This site, on a phage tail assembly protein from Negativicutes, mixes oily side chains with polar and charged ones. A binder must cover the former without burying the latter unpartnered.

Target sequence: MIIKIKHPLRIQDKEVTELTIDFDKLTGNDFIMAEQEVRAMGDTTPTVFLSMKFQAALAARCLGVPVDDILALPGNDFRSLIVPMTNFLLN

Starting minibinder: DIKLPTARERRGGIRLIKHLLEAAENNTRLAIGYAEAREPDPDNAEFYALMAEPILRLVRRLIEGLRNS

All structures and binding changes here are computed, and none has been confirmed by measurement. Each trial mutates the reference, the best design so far. Residues belong to the binder unless assigned to the target.

Problem: Leu20, in the first helix, touches target Leu50. Phe47, in the second, lies against target Met52, Arg79, Ile82 and Val83. Is Leu20Ile/Phe47His good or bad news for binding?

Solution: Bad news: predicted binding suffers, and no reliable pose emerges. The smaller, more polar histidine may suit that oily patch poorly, though the mutations cannot be judged separately.

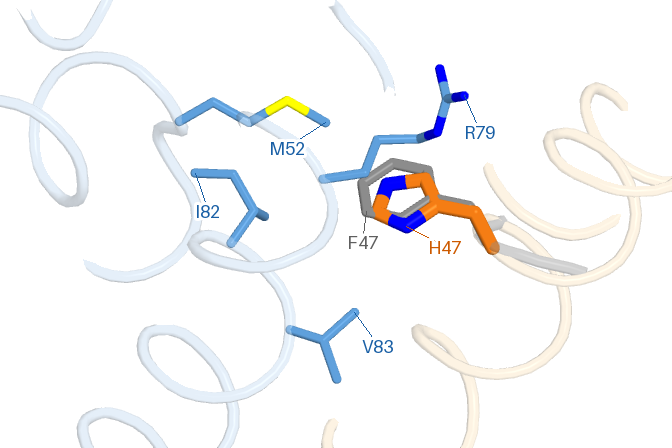
Phe47His laid onto the reference pose near target Met52, Arg79, Ile82 and Val83, with the old side chain gray, the new orange and the target blue. Throughout, dashed lines are the polar contacts of just the one model drawn; only those that persist from model to model count as bonds in the text.

Problem: Arg57 hydrogen-bonds to target Asn87, and Arg61 to the backbone of target Leu90. Does Arg57Lys/Arg61Lys make the binder more or less effective?

Solution: About equally effective in the model, so the reference stands. Lys57 rests against target Asn91, Lys61 grazes it, and the Pro54 backbone hydrogen-bonds to it, perhaps offsetting the lost arginine bonds.

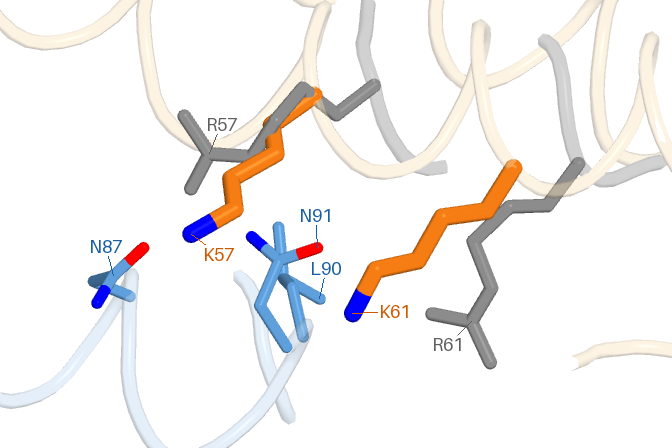
Arg57Lys/Arg61Lys beside target Asn87, Leu90 and Asn91.

Problem: Phe47 covers the patch around target Met52, and Arg57 bonds to target Asn87. What is the impact of Phe47Asp/Arg57Glu?

Solution: Predicted binding strength decreases, with no dependable placement. Burying a carboxylate among oily groups is probably costly, although the charge reversal at 57 may contribute.

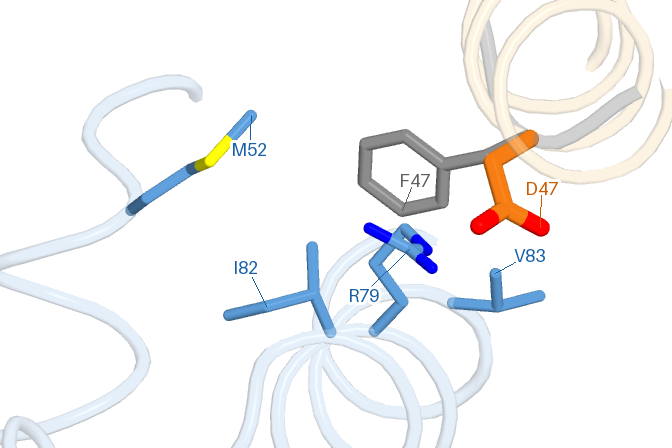
Phe47Asp laid onto the reference pose near target Met52, Arg79, Ile82 and Val83.

Problem: Leu20 meets target Leu50, while Tyr48 only brushes target Met52. How is binding affected by Leu20Ala/Tyr48Phe?

Solution: Negatively, by prediction, and the pose is uncertain. Alanine offers less nonpolar surface, but its effect cannot be separated from removing the tyrosine hydroxyl.

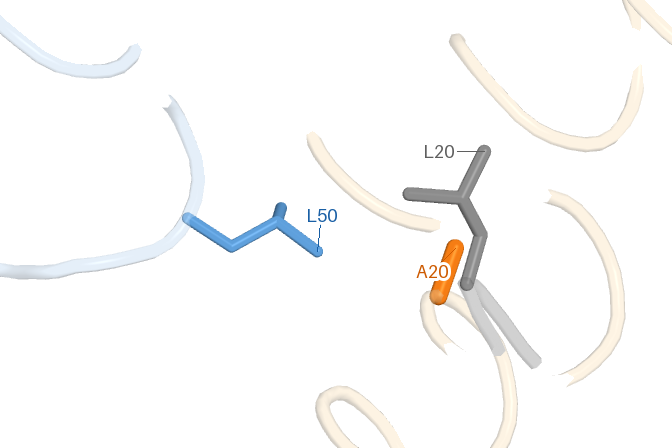
Leu20Ala beside target Leu50.

Problem: Met51, in the second helix, sits against target Ile82, Val83 and Thr86. What is the binding consequence of Met51Arg?

Solution: Enhanced predicted binding, and this becomes the reference. Arg51 lies along target Met52 and hydrogen-bonds to target Gln55, Thr86 and the Leu50 backbone. Its long stem and branched tip probably satisfy polar groups that methionine cannot.

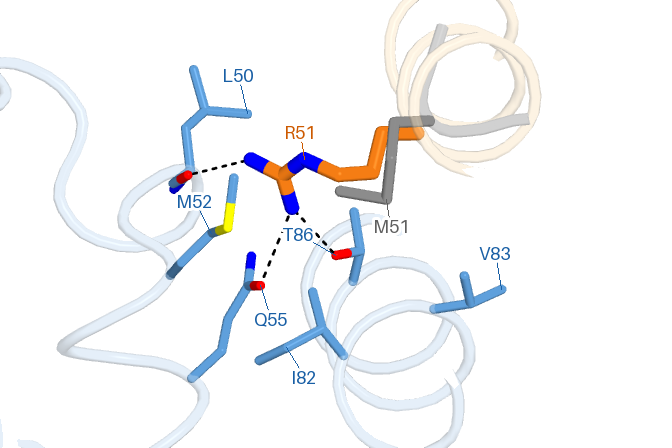
Met51Arg among target Leu50, Met52, Gln55, Ile82, Val83 and Thr86.

Problem: Tyr48 skims target Met52, and Arg51 holds its new hydrogen bonds. Is Tyr48Leu/Arg51Trp good or bad news?

Solution: Very bad news: predicted binding drops sharply, without a trustworthy pose. A rigid indole probably cannot reproduce arginine's network, though Leu48 may share responsibility.

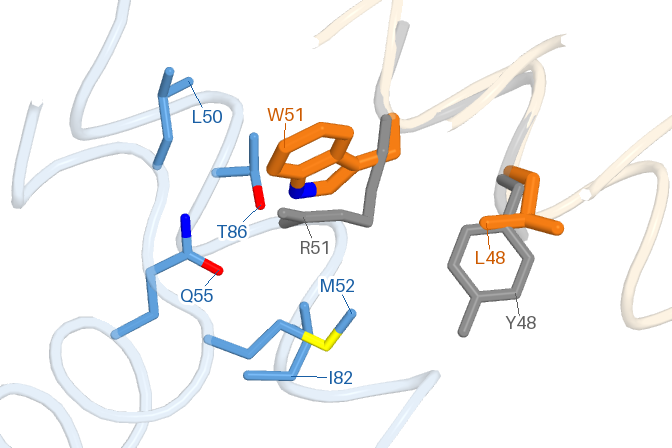
Tyr48Leu/Arg51Trp laid onto the reference pose near target Leu50, Met52, Gln55 and Thr86.

Problem: His19, in the first helix, has no lasting target contact. Pro54, in the second, now touches target Asn87 and Leu90. Does His19Glu/Pro54Met make the binder more or less effective?

Solution: More effective in the model, and both mutations are kept. Glu19 hydrogen-bonds to the target's loop residue Thr47, and Met54 lies against target Thr86 and Asn87, while Arg57 loses its bond. The loop contact may help, as may removing a proline from a helix.

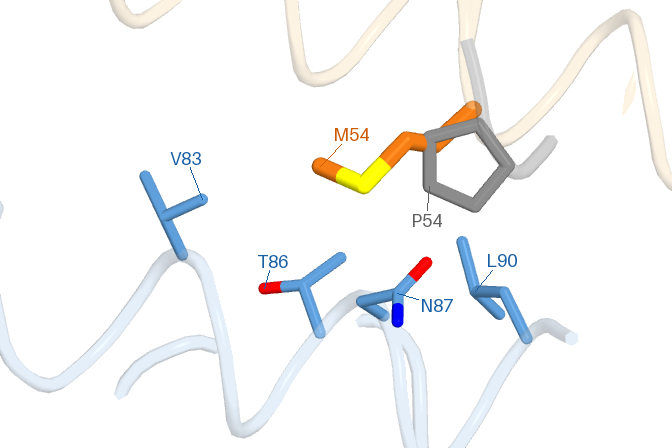
Pro54Met beside target Val83, Thr86, Asn87 and Leu90.

Problem: Asp43 scarcely reaches target Arg79, and Arg51 links target Gln55, Thr86 and the Leu50 backbone. What is the impact of Asp43Gln/Arg51Lys?

Solution: Predicted binding strength decreases. Gln43 hydrogen-bonds to target Arg79, and Lys51 still bonds to target Gln55 and Thr86. However, the backbone bond goes, as does packing on target Met52 from positions 48 and 51. Lysine's compact tip seemingly spans less than arginine's, though losing Asp43's charge could also matter.

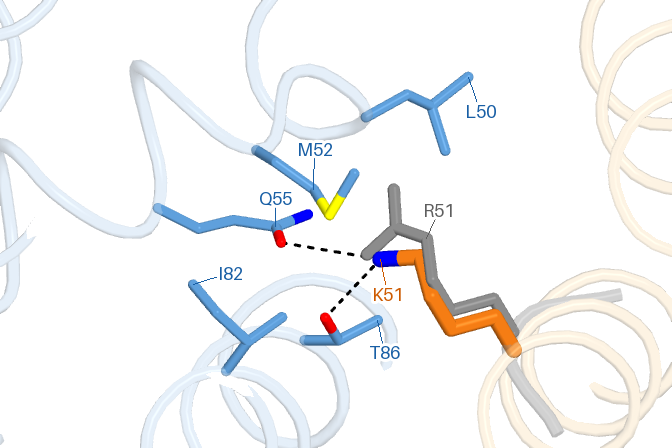
Arg51Lys near target Leu50, Met52, Gln55 and Thr86.

Problem: Tyr48 now rests on target Met52, and Ile55 on target Leu50. How is binding affected by Tyr48Phe/Ile55Phe?

Solution: Positively, by prediction, and the pair enters the reference. Phe55 bridges target Leu50 and Leu90, while Phe48 only grazes target Met52. Leu16 settles against target Thr47, and Glu19 gains target Pro46 and the Thr47 backbone. The larger ring at 55 plausibly fills nonpolar space, but neither mutation is isolated.

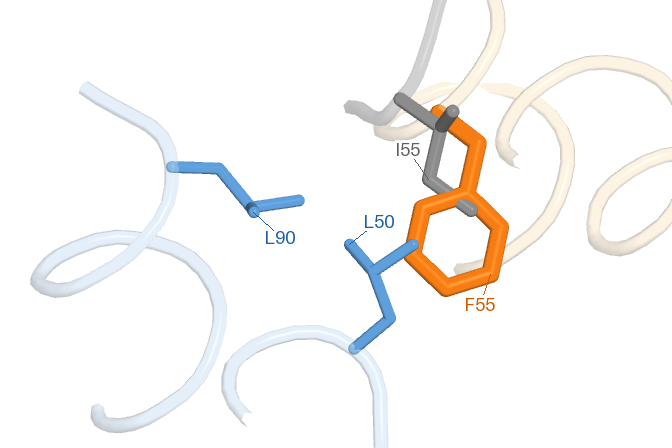
Ile55Phe with target Leu50 and Leu90.

Problem: Phe47 covers target Met52, Arg79, Ile82 and Val83, and the binder's own Leu50 touches target Val83. What is the binding consequence of Phe47Val/Leu50Met?

Solution: Greatly reduced predicted binding, with no settled pose. Valine is oily but probably too short to replace the ring, and Met50's share is unknown.

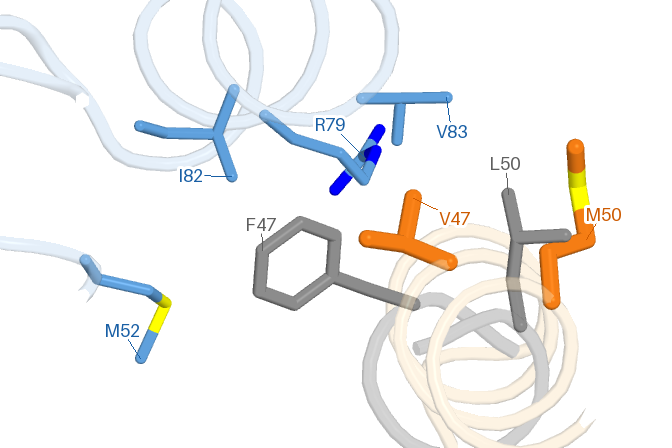
Phe47Val/Leu50Met near target Met52, Arg79, Ile82 and Val83.

Problem: Glu9 and Gly13, in the first helix, make no steady contact with the target. Is Glu9Ala/Gly13Ala good or bad news?

Solution: Good news: predicted binding rises, and both are carried forward. Neither alanine engages the target, so contacts do not explain the gain. Alanine favors helices far more than glycine does and may steady the fold.

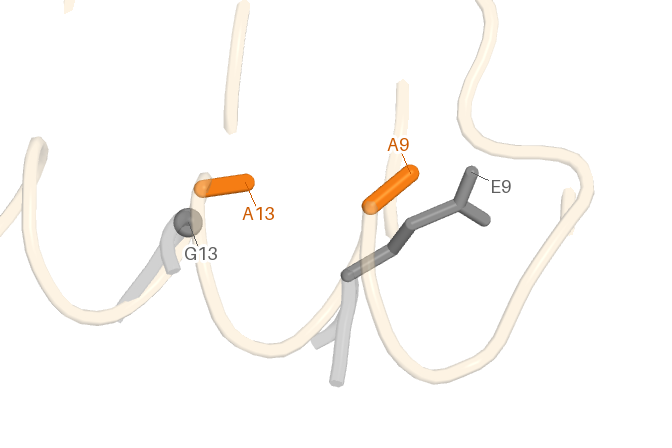
Glu9Ala/Gly13Ala, with no target residue close enough to draw.

Problem: Glu19 touches target Pro46 and Leu50 and hydrogen-bonds to target Thr47's side chain and backbone. Arg51 keeps its network. Does Glu19Arg/Arg51His make the binder more or less effective?

Solution: Far less effective in the model. Arg19 retains target Pro46 and the Thr47 side-chain bond but loses the backbone bond, and Leu16 leaves the loop. His51 touches target Val83 and bonds to target Thr86, missing arginine's other partners. Both sites probably contribute.

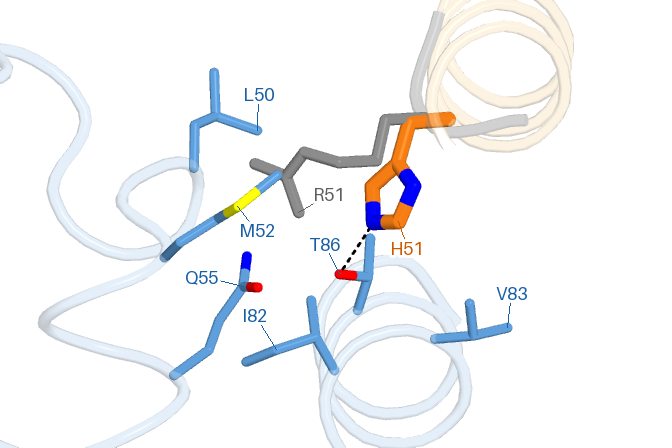
Arg51His among target Leu50, Met52, Gln55, Val83 and Thr86.

Problem: Leu58, in the second helix, lightly brushes target Leu90. What is the impact of Leu58Met?

Solution: Predicted binding strength decreases. Met58 makes the same faint contact, so the interface offers no explanation. Leucine may support the binder's fold better.

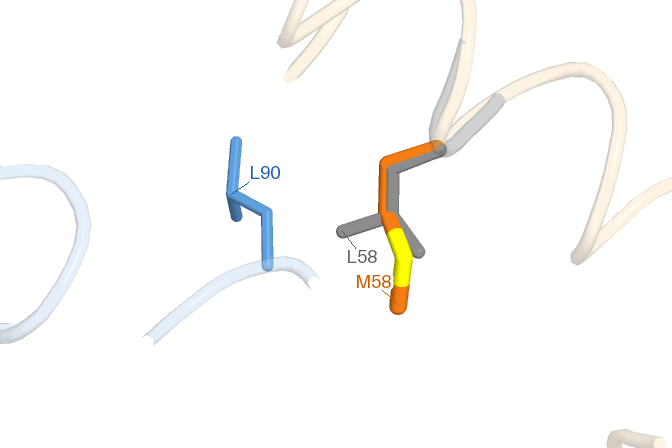
Leu58Met beside target Leu90.

Problem: Binder Leu50 touches target Val83, and Met54 lies on target Thr86 and Asn87. How is binding affected by Leu50Phe/Met54Gln?

Solution: Hardly at all, by prediction, so the reference stays. Phe50 extends to target Thr86 and Asn87, while Gln54 keeps only target Thr86. The ring may cover what glutamine gives up.

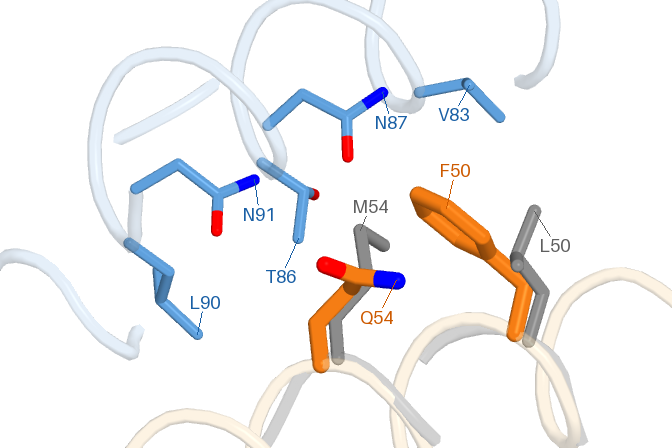
Leu50Phe/Met54Gln near target Val83, Thr86 and Asn87.

Problem: Asn44 hydrogen-bonds to target Arg79, and Arg51 to target Gln55, Thr86 and the Leu50 backbone. What is the binding consequence of Asn44Tyr/Arg51Ser?

Solution: Much reduced predicted binding, and no credible pose. Serine is probably too short to reach arginine's partners, and tyrosine may also disrupt the bond to target Arg79.

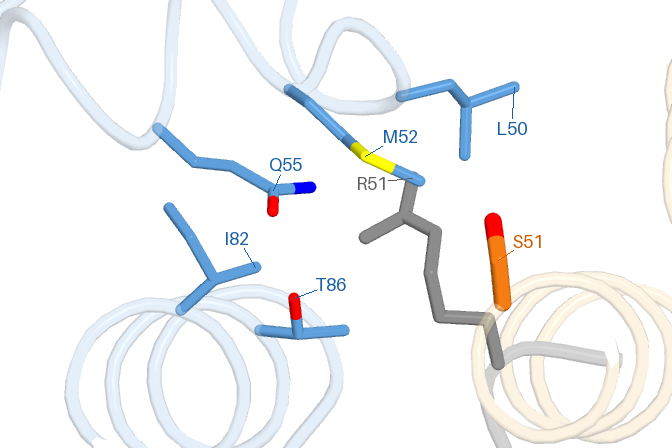
Arg51Ser near target Leu50, Met52, Gln55 and Thr86.

Problem: Leu20 contacts target Leu50, and Phe47 covers target Met52, Arg79, Ile82 and Val83. Is Leu20Thr/Phe47Tyr good or bad news?

Solution: Neutral news: predicted binding is about level, and the reference stands. Tyr47 keeps all those partners except target Ile82, Thr20 only skims target Leu50, and Arg61 gains target Asn91. This suggests that the ring at 47 matters more than bulk at 20.

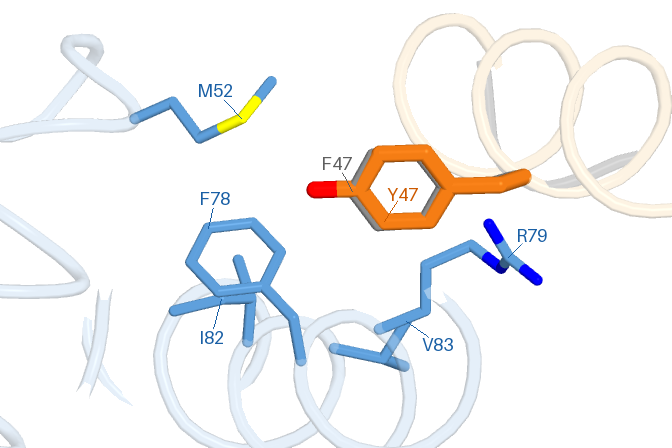
Phe47Tyr among target Met52, Phe78, Arg79, Ile82 and Val83.

The best design carries Glu9Ala/Gly13Ala/His19Glu/Tyr48Phe/Met51Arg/Pro54Met/Ile55Phe. Its predicted binding is far better than the start's, with a confidently modelled interface.

Final sequence: DIKLPTARARRGAIRLIKELLEAAENNTRLAIGYAEAREPDPDNAEFFALRAEMFLRLVRRLIEGLRNS

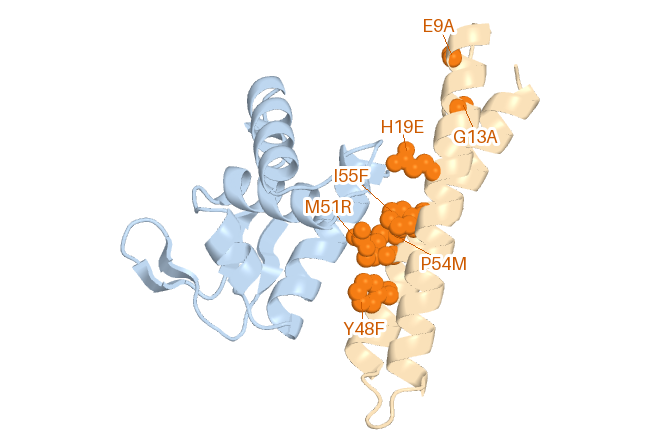
The whole final complex, target pale blue and binder pale orange, with side chains that differ from the start as orange spheres.

The predictions favor arginine at binder position 51, reaching target Gln55, Thr86 and the Leu50 backbone, and phenylalanine or tyrosine at 47, covering the patch around target Met52 and Val83. They also favor, on evidence from paired mutations, Glu19 at the target's Thr47 loop, Met54 along target Thr86 and Asn87, Phe55 across target Leu50 and Leu90, and alanines at 9 and 13. In the final model, Asp43 forms a salt bridge and Asn44 a hydrogen bond with target Arg79, and Phe48 rests on target Met52.

Lysines at 57 and 61 appear tolerated. The predictions argue against methionine at 58 and, though always tested alongside another mutation, against histidine, aspartate or valine at 47 and tryptophan, lysine, histidine or serine at 51.